Redesigning a nanobody against a bacterial SPOR domain-containing protein

The surface covered by this nanobody was a stretch of beta sheet and its surrounding loops on a SPOR domain-containing protein from Propionibacteriales. It mixed acidic side chains with aromatic and aliphatic ones, and it took in the target's C-terminal tail. All structures here were computed rather than measured, so every effect on binding is a prediction drawn from them.

The target sequence was: MYDGAVILESLRVGTELGEIPLVVRKLSRYAMSTASADQPKVWSVLEFGVDDSRAEDLAKTLSEALDAPGWYADFHNDDEIFVVFPGRVFRYARGDSGARAEAQEFGRTLKIPEPQLDWTF

The starting nanobody was: DVQLQASGGGSVQAGGSLRLSCVASQNLDNFRELGWYRQVPGSQRERVALIFSGKIEYAGSVEGRFTISRDNAKNSIYLQMNNLKPEDSAVYYCRAFGLPAYWGQGTQVTVSS

Modelled complex:
Amino acid sequence: MYDGAVILESLRVGTELGEIPLVVRKLSRYAMSTASADQPKVWSVLEFGVDDSRAEDLAKTLSEALDAPGWYADFHNDDEIFVVFPGRVFRYARGDSGARAEAQEFGRTLKIPEPQLDWTF
Amino acid sequence: DVQLQASGGGSVQAGGSLRLSCVASQNLDNFRELGWYRQVPGSQRERVALIFSGKIEYAGSVEGRFTISRDNAKNSIYLQMNNLKPEDSAVYYCRAFGLPAYWGQGTQVTVSS
């Protein structure tokens, strides 16, 4: 099972994630000191699990649902990580520092603040 | 702002044990991931142990020897390190992540043969 998070405010209005079963781990709301000028100051964060067989479908769905320009979602299992931006999916082995750096650089092109580009290894 | 204070490092002979501690300035439930990483000079930080979504994950090189735990009442995460080997020598960093990541200052662990 993959485990990750998505910020509900990062999704386009009208998004539905009902076709892919998600295990809800935690739902929280808090103020974000690192929010960019284009990001809301309060985030609703869904921490979820998704079955291995549905992880790739979820990544595609999220890449189409994330609001441009400066959002991402991430989820991982023991072996792989998905980092998902608007219109782009990165999927790479855990600990692959080169692939991680490529995903971070893509996030910088979207003006995502540097402190946010520090998901797990 | 979040502060993480790591402690408990030191020098020990191979086969020995150490317990690292990390105290957060906020409730640990505010973070989606809590963990320990380590770094040898000239290398990138590597994952050692994580707590996330009710699960615990270890790097293969430490599984069975290291145990991560948390104490919410003390806002603390721990790393119990048993049967230490020279290759475990590194600076150990605690991390709390909930966008952004917050890092402790590091604590040196040195294992001599």

Residues are numbered sequentially along each chain, not by an antibody scheme. The binder met the target with its three variable loops, CDR1, CDR2 and CDR3, and with part of its framework. Each candidate was made from the parent, meaning the best design up to that point, and compared with it.

When Asn30Arg was applied, binding was predicted to strengthen. In CDR1, the asparagine had only grazed target Lys26, whereas the longer arginine reached lightly toward target Tyr30 and Met32. Elsewhere, binder Arg95 gained a hydrogen bond to the backbone of target Trp119, and binder Tyr37 lost its bond to target Thr120. Arginine can lie against aromatic rings, which may have helped, though such light contacts explain little. This candidate became the parent.

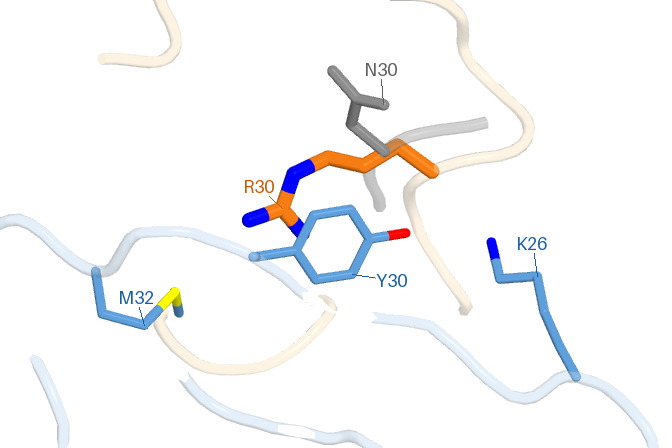
Asn30Arg is shown with the old side chain in gray, the new one in orange, and target Lys26, Tyr30 and Met32 in blue. Throughout, dashed lines are the polar contacts of just the one model drawn; only those that persist from model to model count as bonds in the text.

Swapped into the parent, Leu99Pro left predicted binding about the same. The CDR3 leucine had rested against target Trp43 and Tyr72, which the compact proline merely brushed. However, binder Pro100 now met target Met32 and Gln116, and binder Ala101 formed a backbone hydrogen bond with target Pro115. These gains may have offset the looser packing. The parent was kept.

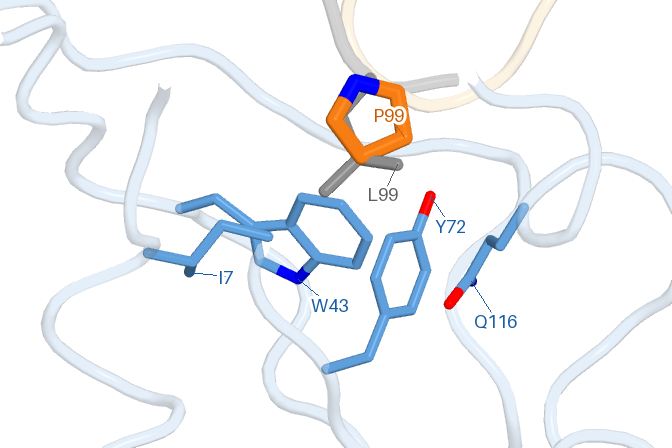
Leu99Pro is shown with target Ile7, Trp43, Tyr72 and Gln116.

With Arg30Asp in place, the modelled binder appeared to underperform the parent. The short aspartate still skimmed target Tyr30 but no longer reached Met32, and the hydrogen bond to target Thr120 passed from binder Glu33 to binder Tyr37. Lost reach or reversed charge could have been responsible, and Arg30 stayed.

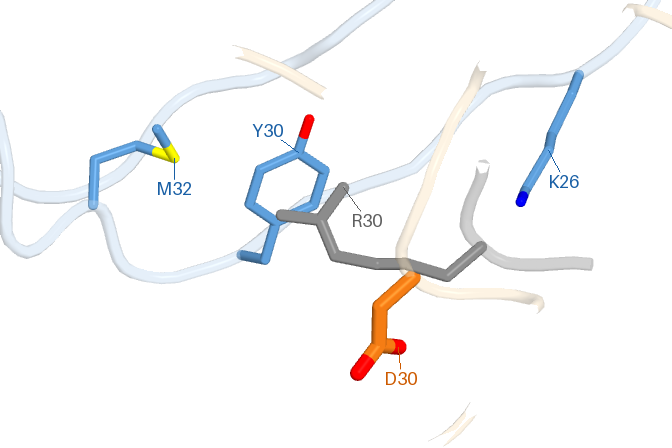
Arg30Asp is shown with target Lys26, Tyr30 and Met32.

The Phe97Arg candidate, modelled in complex with the target, seemed no different as a binder. Like the phenylalanine, this CDR3 arginine lay against target Trp119, and it added a salt bridge to target Asp74 and hydrogen bonds to Tyr72 and Thr120. Binder Leu99, meanwhile, came away from target Tyr72. That loss, or the cost of stripping water from a charged group, may have cancelled the new bonds. The mutation was not kept.

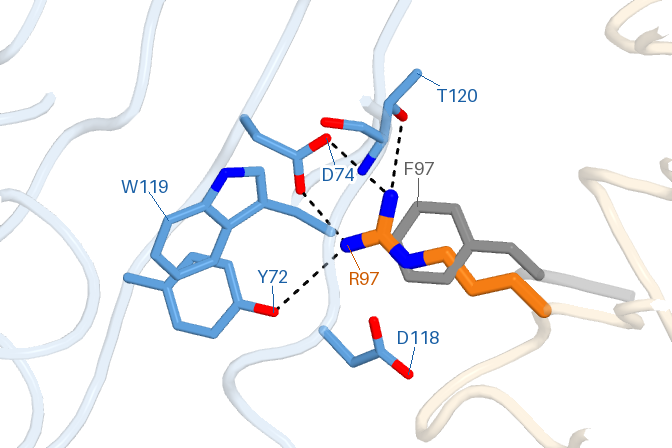
Phe97Arg is shown with target Tyr72, Asp74, Trp119 and Thr120.

For the candidate combining Arg32Ile and Ser53Leu, predicted affinity declined sharply. In the parent, CDR1 Arg32 had lain across target Gly4, Ala5 and Glu47 and formed a salt bridge with Asp74, while CDR2 Ser53 had sat at the fringe of target Asp3 and Arg25. The candidate could not be placed reliably, so its contacts were unknown. Losing the salt bridge was a plausible cause, but neither mutation was tested alone. Both were dropped.

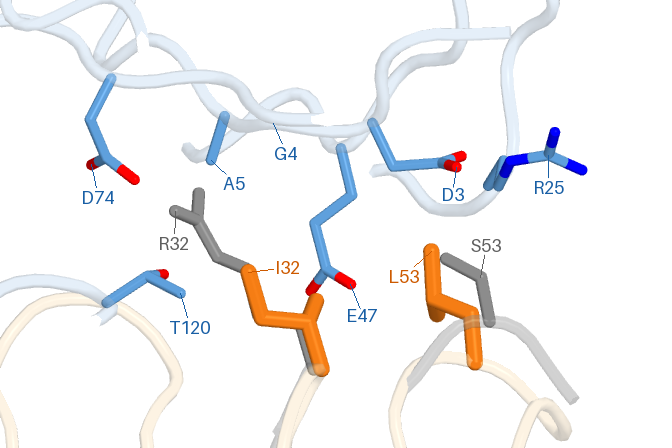
Arg32Ile and Ser53Leu are laid onto the parent's pose, with target Asp3, Gly4, Ala5, Arg25, Glu47 and Asp74.

Consider Phe97Tyr together with Leu99Pro. The pair was predicted to help binding. The tyrosine kept a ring against target Trp119 while also touching and hydrogen bonding to target Asp74. The proline settled on target Ile7, in place of leucine's contacts with Trp43 and Tyr72. Binder Lys55 gained a salt bridge to target Asp78, and binder Pro100 moved from target Thr34 to Met32. Since the proline alone had been neutral, the gain probably came from the tyrosine, by itself or in concert with the proline. Both mutations joined Arg30 in the new parent.

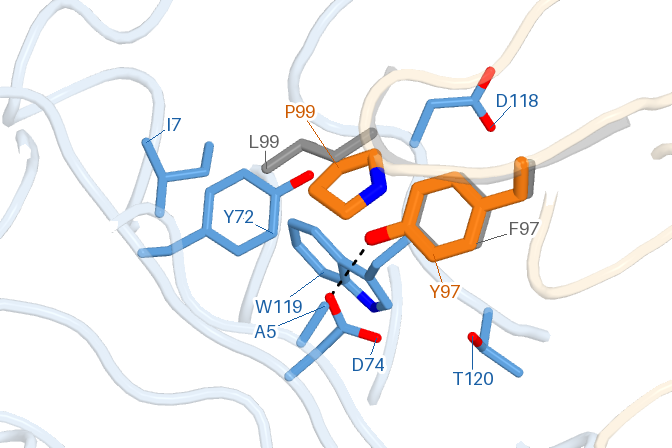
Phe97Tyr and Leu99Pro are shown with target Ile7, Tyr72, Asp74 and Trp119.

When Arg30Lys and Glu33Lys were applied, binding was predicted to weaken greatly. In the parent's CDR1, Arg30 by now leaned on target Tyr30 and made a backbone hydrogen bond with target Lys26, while Glu33 touched and hydrogen bonded to target Thr120. No dependable arrangement emerged for the candidate. Reversing the charge at position 33 was the more drastic change, but lysine also lacks arginine's flat end group, so the blame could not be assigned. The parent stood.

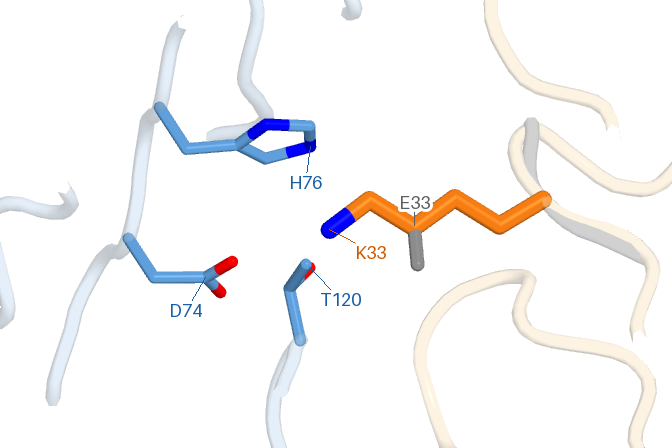
Glu33Lys is laid onto the parent's pose, with target Asp74, His76 and Thr120.

Introduced into the parent, Gly98Val did not appreciably alter computed binding. The CDR3 glycine had scarcely reached target Ala5, and the valine pressed against target Glu47. There seemed to be room for a side chain, but a nonpolar group beside a carboxylate may have offered little. Glycine was retained.

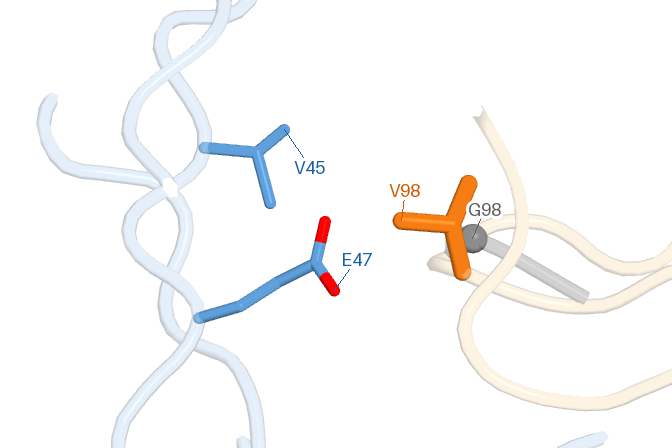
Gly98Val is shown with target Val45 and Glu47.

With Arg30Gly in place, the binder was predicted to fall far short of the parent. Glycine kept only a faint contact with target Tyr30, and the backbone bond to target Lys26 disappeared. Binder Tyr97 also lost its hydrogen bond to target Asp74, and binder Glu33 came close to that same acid, where like charges would repel. The arginine side chain may therefore have helped position the binder well beyond its own contacts. It stayed.

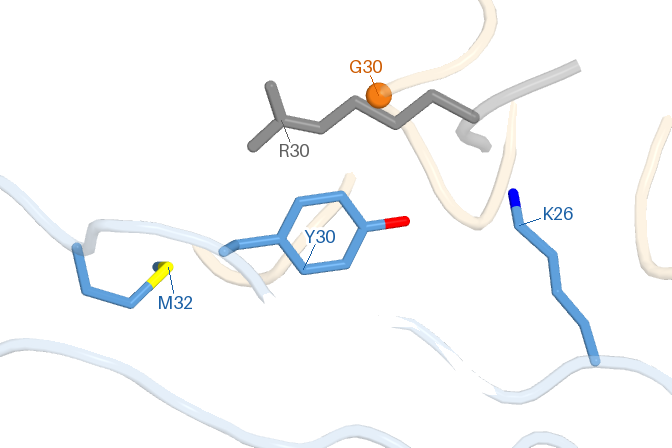
Arg30Gly is shown with target Lys26, Tyr30 and Met32.

Modelled with the target, the Phe31Ser candidate was seemingly a weaker binder. This CDR1 phenylalanine had only brushed target Lys26, and the serine made no lasting contact, so direct interactions did not explain the result. Its neighbors changed, though: binder Arg30 lost its backbone bond to target Lys26, and binder Arg32 left target Gly4, while binder Asp29 gained a backbone bond to target Tyr30. The ring perhaps supported the loop's shape, and it was retained.

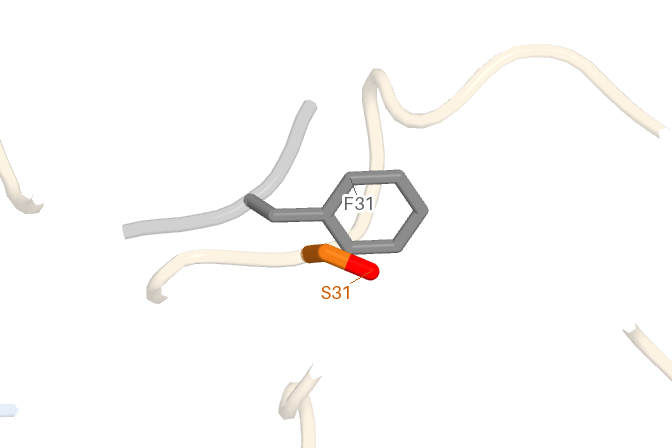
Phe31Ser is shown with no target residue near enough to be drawn.

For the Pro99Gly candidate, computed affinity declined. Proline's packing against target Ile7 gave way to glancing contacts with target Tyr72 and Gln116. Binder Tyr97 gained a hydrogen bond to target Tyr72 but stopped packing against Asp74, and binder Arg95 left target Phe121. Glycine removes nonpolar surface and frees the backbone, either of which could have loosened CDR3. The parent was unchanged.

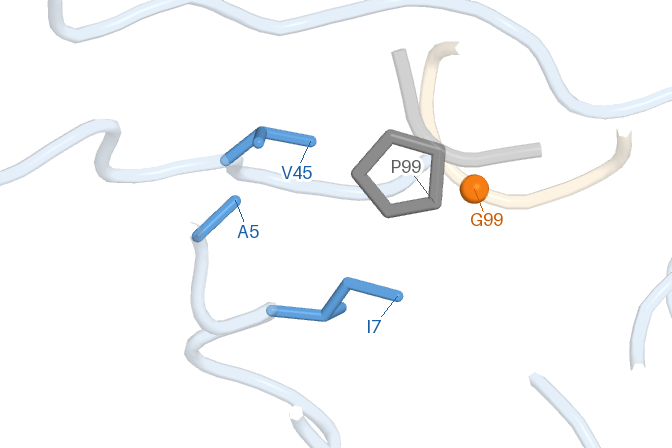
Pro99Gly is shown with target Ala5, Ile7 and Val45.

Take Arg30Asp again, now in the parent carrying Tyr97 and Pro99. It was predicted to hurt binding badly. The aspartate lost the backbone bond to target Lys26 and hardly met target Tyr30. The whole binder shifted, and its Glu33 left target Thr120 and approached the like-charged target Asp74. The penalty was larger than before, perhaps because the arginine was more closely engaged in this parent. The candidate was discarded.

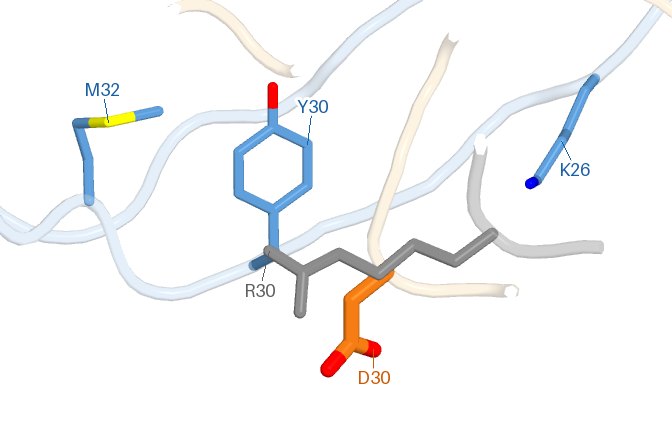
Arg30Asp is shown beside target Lys26, Tyr30 and Met32.

When Arg30Thr was applied, the modelled hold on the target weakened greatly. Threonine likewise lacked the backbone bond to target Lys26 and only skimmed Tyr30, and packing was lost between binder Glu33 and target Thr120. Because threonine and glycine are uncharged, the trouble at this position could not have been negative charge alone. Arginine's length, shape or positive charge seemed to matter, and it was kept.

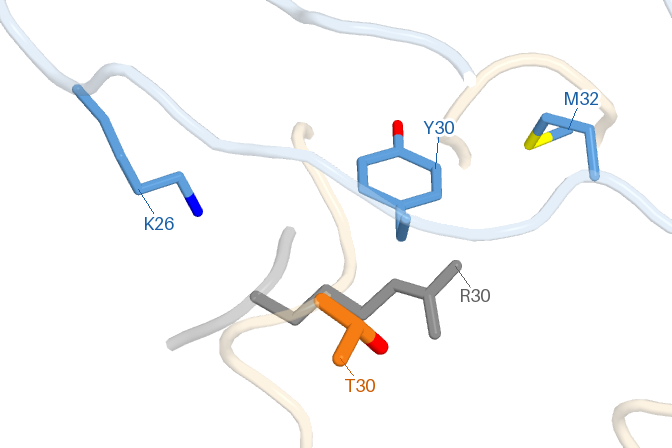
Arg30Thr is shown with target Lys26, Tyr30 and Met32.

Swapped into the parent, Phe52Pro severely impaired predicted binding. The CDR2 phenylalanine had rested on target His76, whereas the proline found no stable partner. Losing that aromatic contact was a likely cause, although proline may also have distorted the backbone. A new contact between binder Asp1 and target Ser33 did not compensate, and the mutation was dropped.

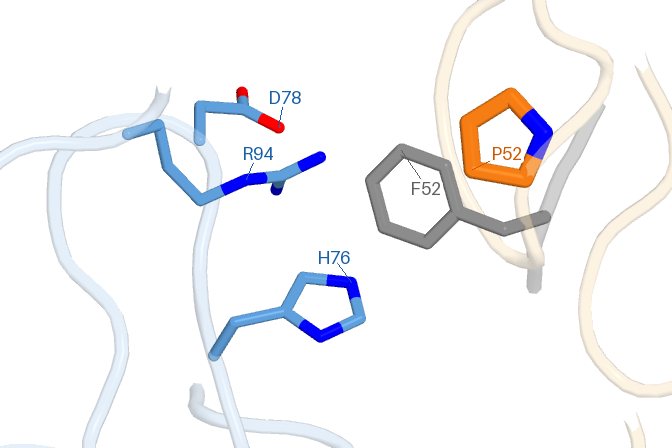
Phe52Pro is shown with target His76, Asp78 and Arg94.

With Glu33Asn in place, the modelled binder appeared to match the parent. Asparagine preserved the packing and hydrogen bond with target Thr120 and added a bond to target His76. Elsewhere, gains such as a hydrogen bond from binder Ser53 to target Asp3 came with lost packing on target Asp118 and Phe121. Position 33 thus seemed not to need a negative charge when a neutral group could bond in its place. The parent kept Glu33.

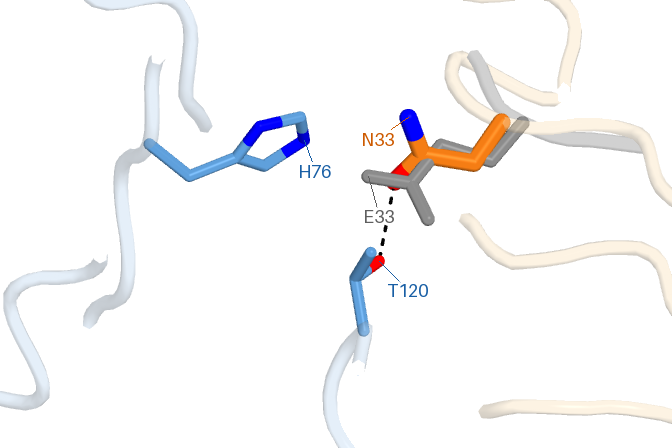
Glu33Asn is shown with target His76 and Thr120.

The Pro100Gln candidate, modelled on the target, was seemingly a stronger binder. The CDR3 glutamine kept proline's contact with target Met32 and extended to target Thr34, touching it and forming a hydrogen bond. Its methylene groups and amide tip plausibly suited a methionine lying near a hydroxyl. Binder Pro99 also traded target Ile7 for Tyr30 and Met32, and binder Ser53 bonded to target Asp3. This candidate became the parent.

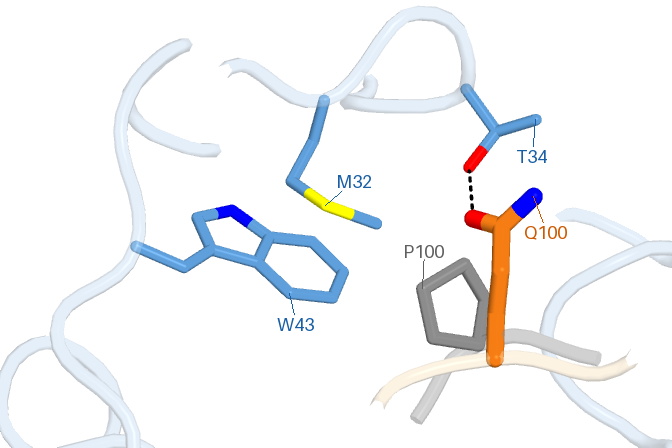
Pro100Gln is shown with target Met32, Thr34 and Trp43.

For the Pro99Asn candidate, predicted affinity fell steeply. The proline had nestled among target Tyr30, Met32, Trp43 and Val45. Asparagine still met target Trp43 and Val45, reached Ile7 and hydrogen bonded to Tyr30, but it gave up Met32, and binder Arg30 lost its backbone bond to target Lys26. Placing an amide in this largely nonpolar patch probably cost more than the new bond repaid. Proline stayed.

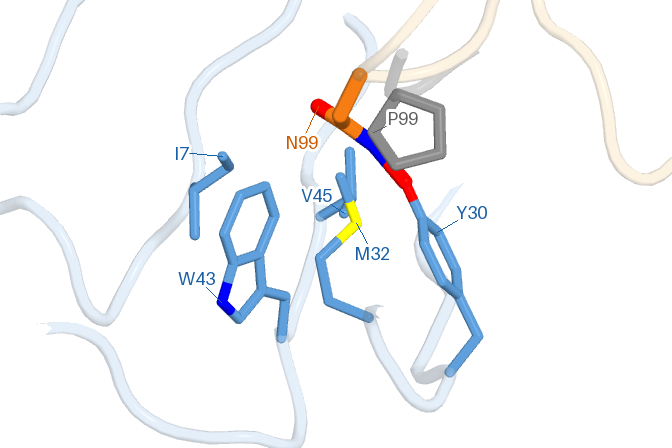
Pro99Asn is shown with target Ile7, Tyr30, Met32, Trp43 and Val45.

Now consider Tyr97Leu. It was predicted to hurt binding greatly. Leucine still lay against target Trp119 but lost both the packing and the hydrogen bond with target Asp74. Binder Arg30, Arg32 and Ser53 also lost contacts, although binder Arg95 gained a salt bridge to target Asp118. Nonpolar bulk alone was apparently no substitute for a ring tipped with a hydroxyl, and the parent was retained.

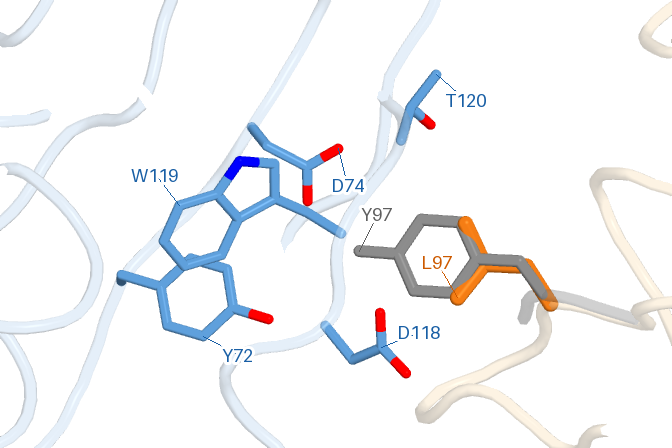
Tyr97Leu is shown with target Tyr72, Asp74, Asp118 and Trp119.

The best design overall carried Asn30Arg, Phe97Tyr, Leu99Pro and Pro100Gln. It was predicted to bind far better than the starting nanobody, and its interface was modelled with confidence.

Its sequence was: DVQLQASGGGSVQAGGSLRLSCVASQNLDRFRELGWYRQVPGSQRERVALIFSGKIEYAGSVEGRFTISRDNAKNSIYLQMNNLKPEDSAVYYCRAYGPQAYWGQGTQVTVSS

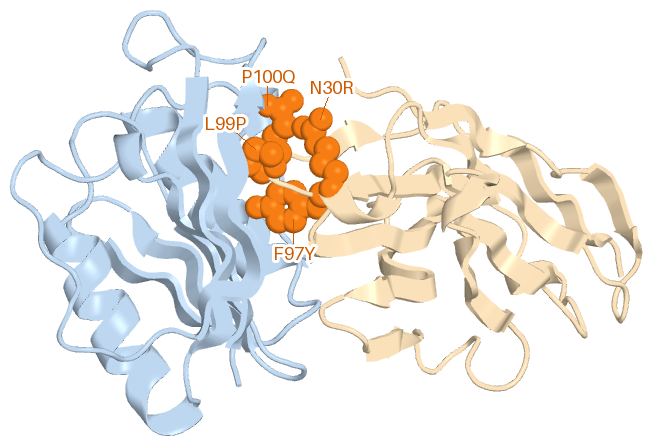
The final complex is shown with the target in pale blue, the binder in pale orange and the side chains that differ from the start as orange spheres.

In CDR3, the predictions favored tyrosine at position 97 to span target Trp119 and Asp74, and glutamine at 100 to reach target Met32 and Thr34. They favored a nonpolar residue at 99 for the patch around target Trp43, where proline matched leucine and outdid glycine and asparagine. In CDR1, they favored arginine at 30 against target Tyr30, phenylalanine at 31, and a hydrogen bonding partner for target Thr120 at 33, either glutamate or asparagine. In CDR2, they favored phenylalanine at 52 against target His76. Binder Arg32, paired with target Asp74, seemed worth keeping, though it was never changed alone. Binder Tyr37, Arg95 and Trp103 held the target's tail but went untested.

The predictions argued against short side chains at binder position 30, against removing the rings at 31, 52 and 97, and against the pairs Arg32Ile with Ser53Leu and Arg30Lys with Glu33Lys. New polar bonds did not by themselves ensure better predicted binding, and they seemed most useful when the packing around them was preserved.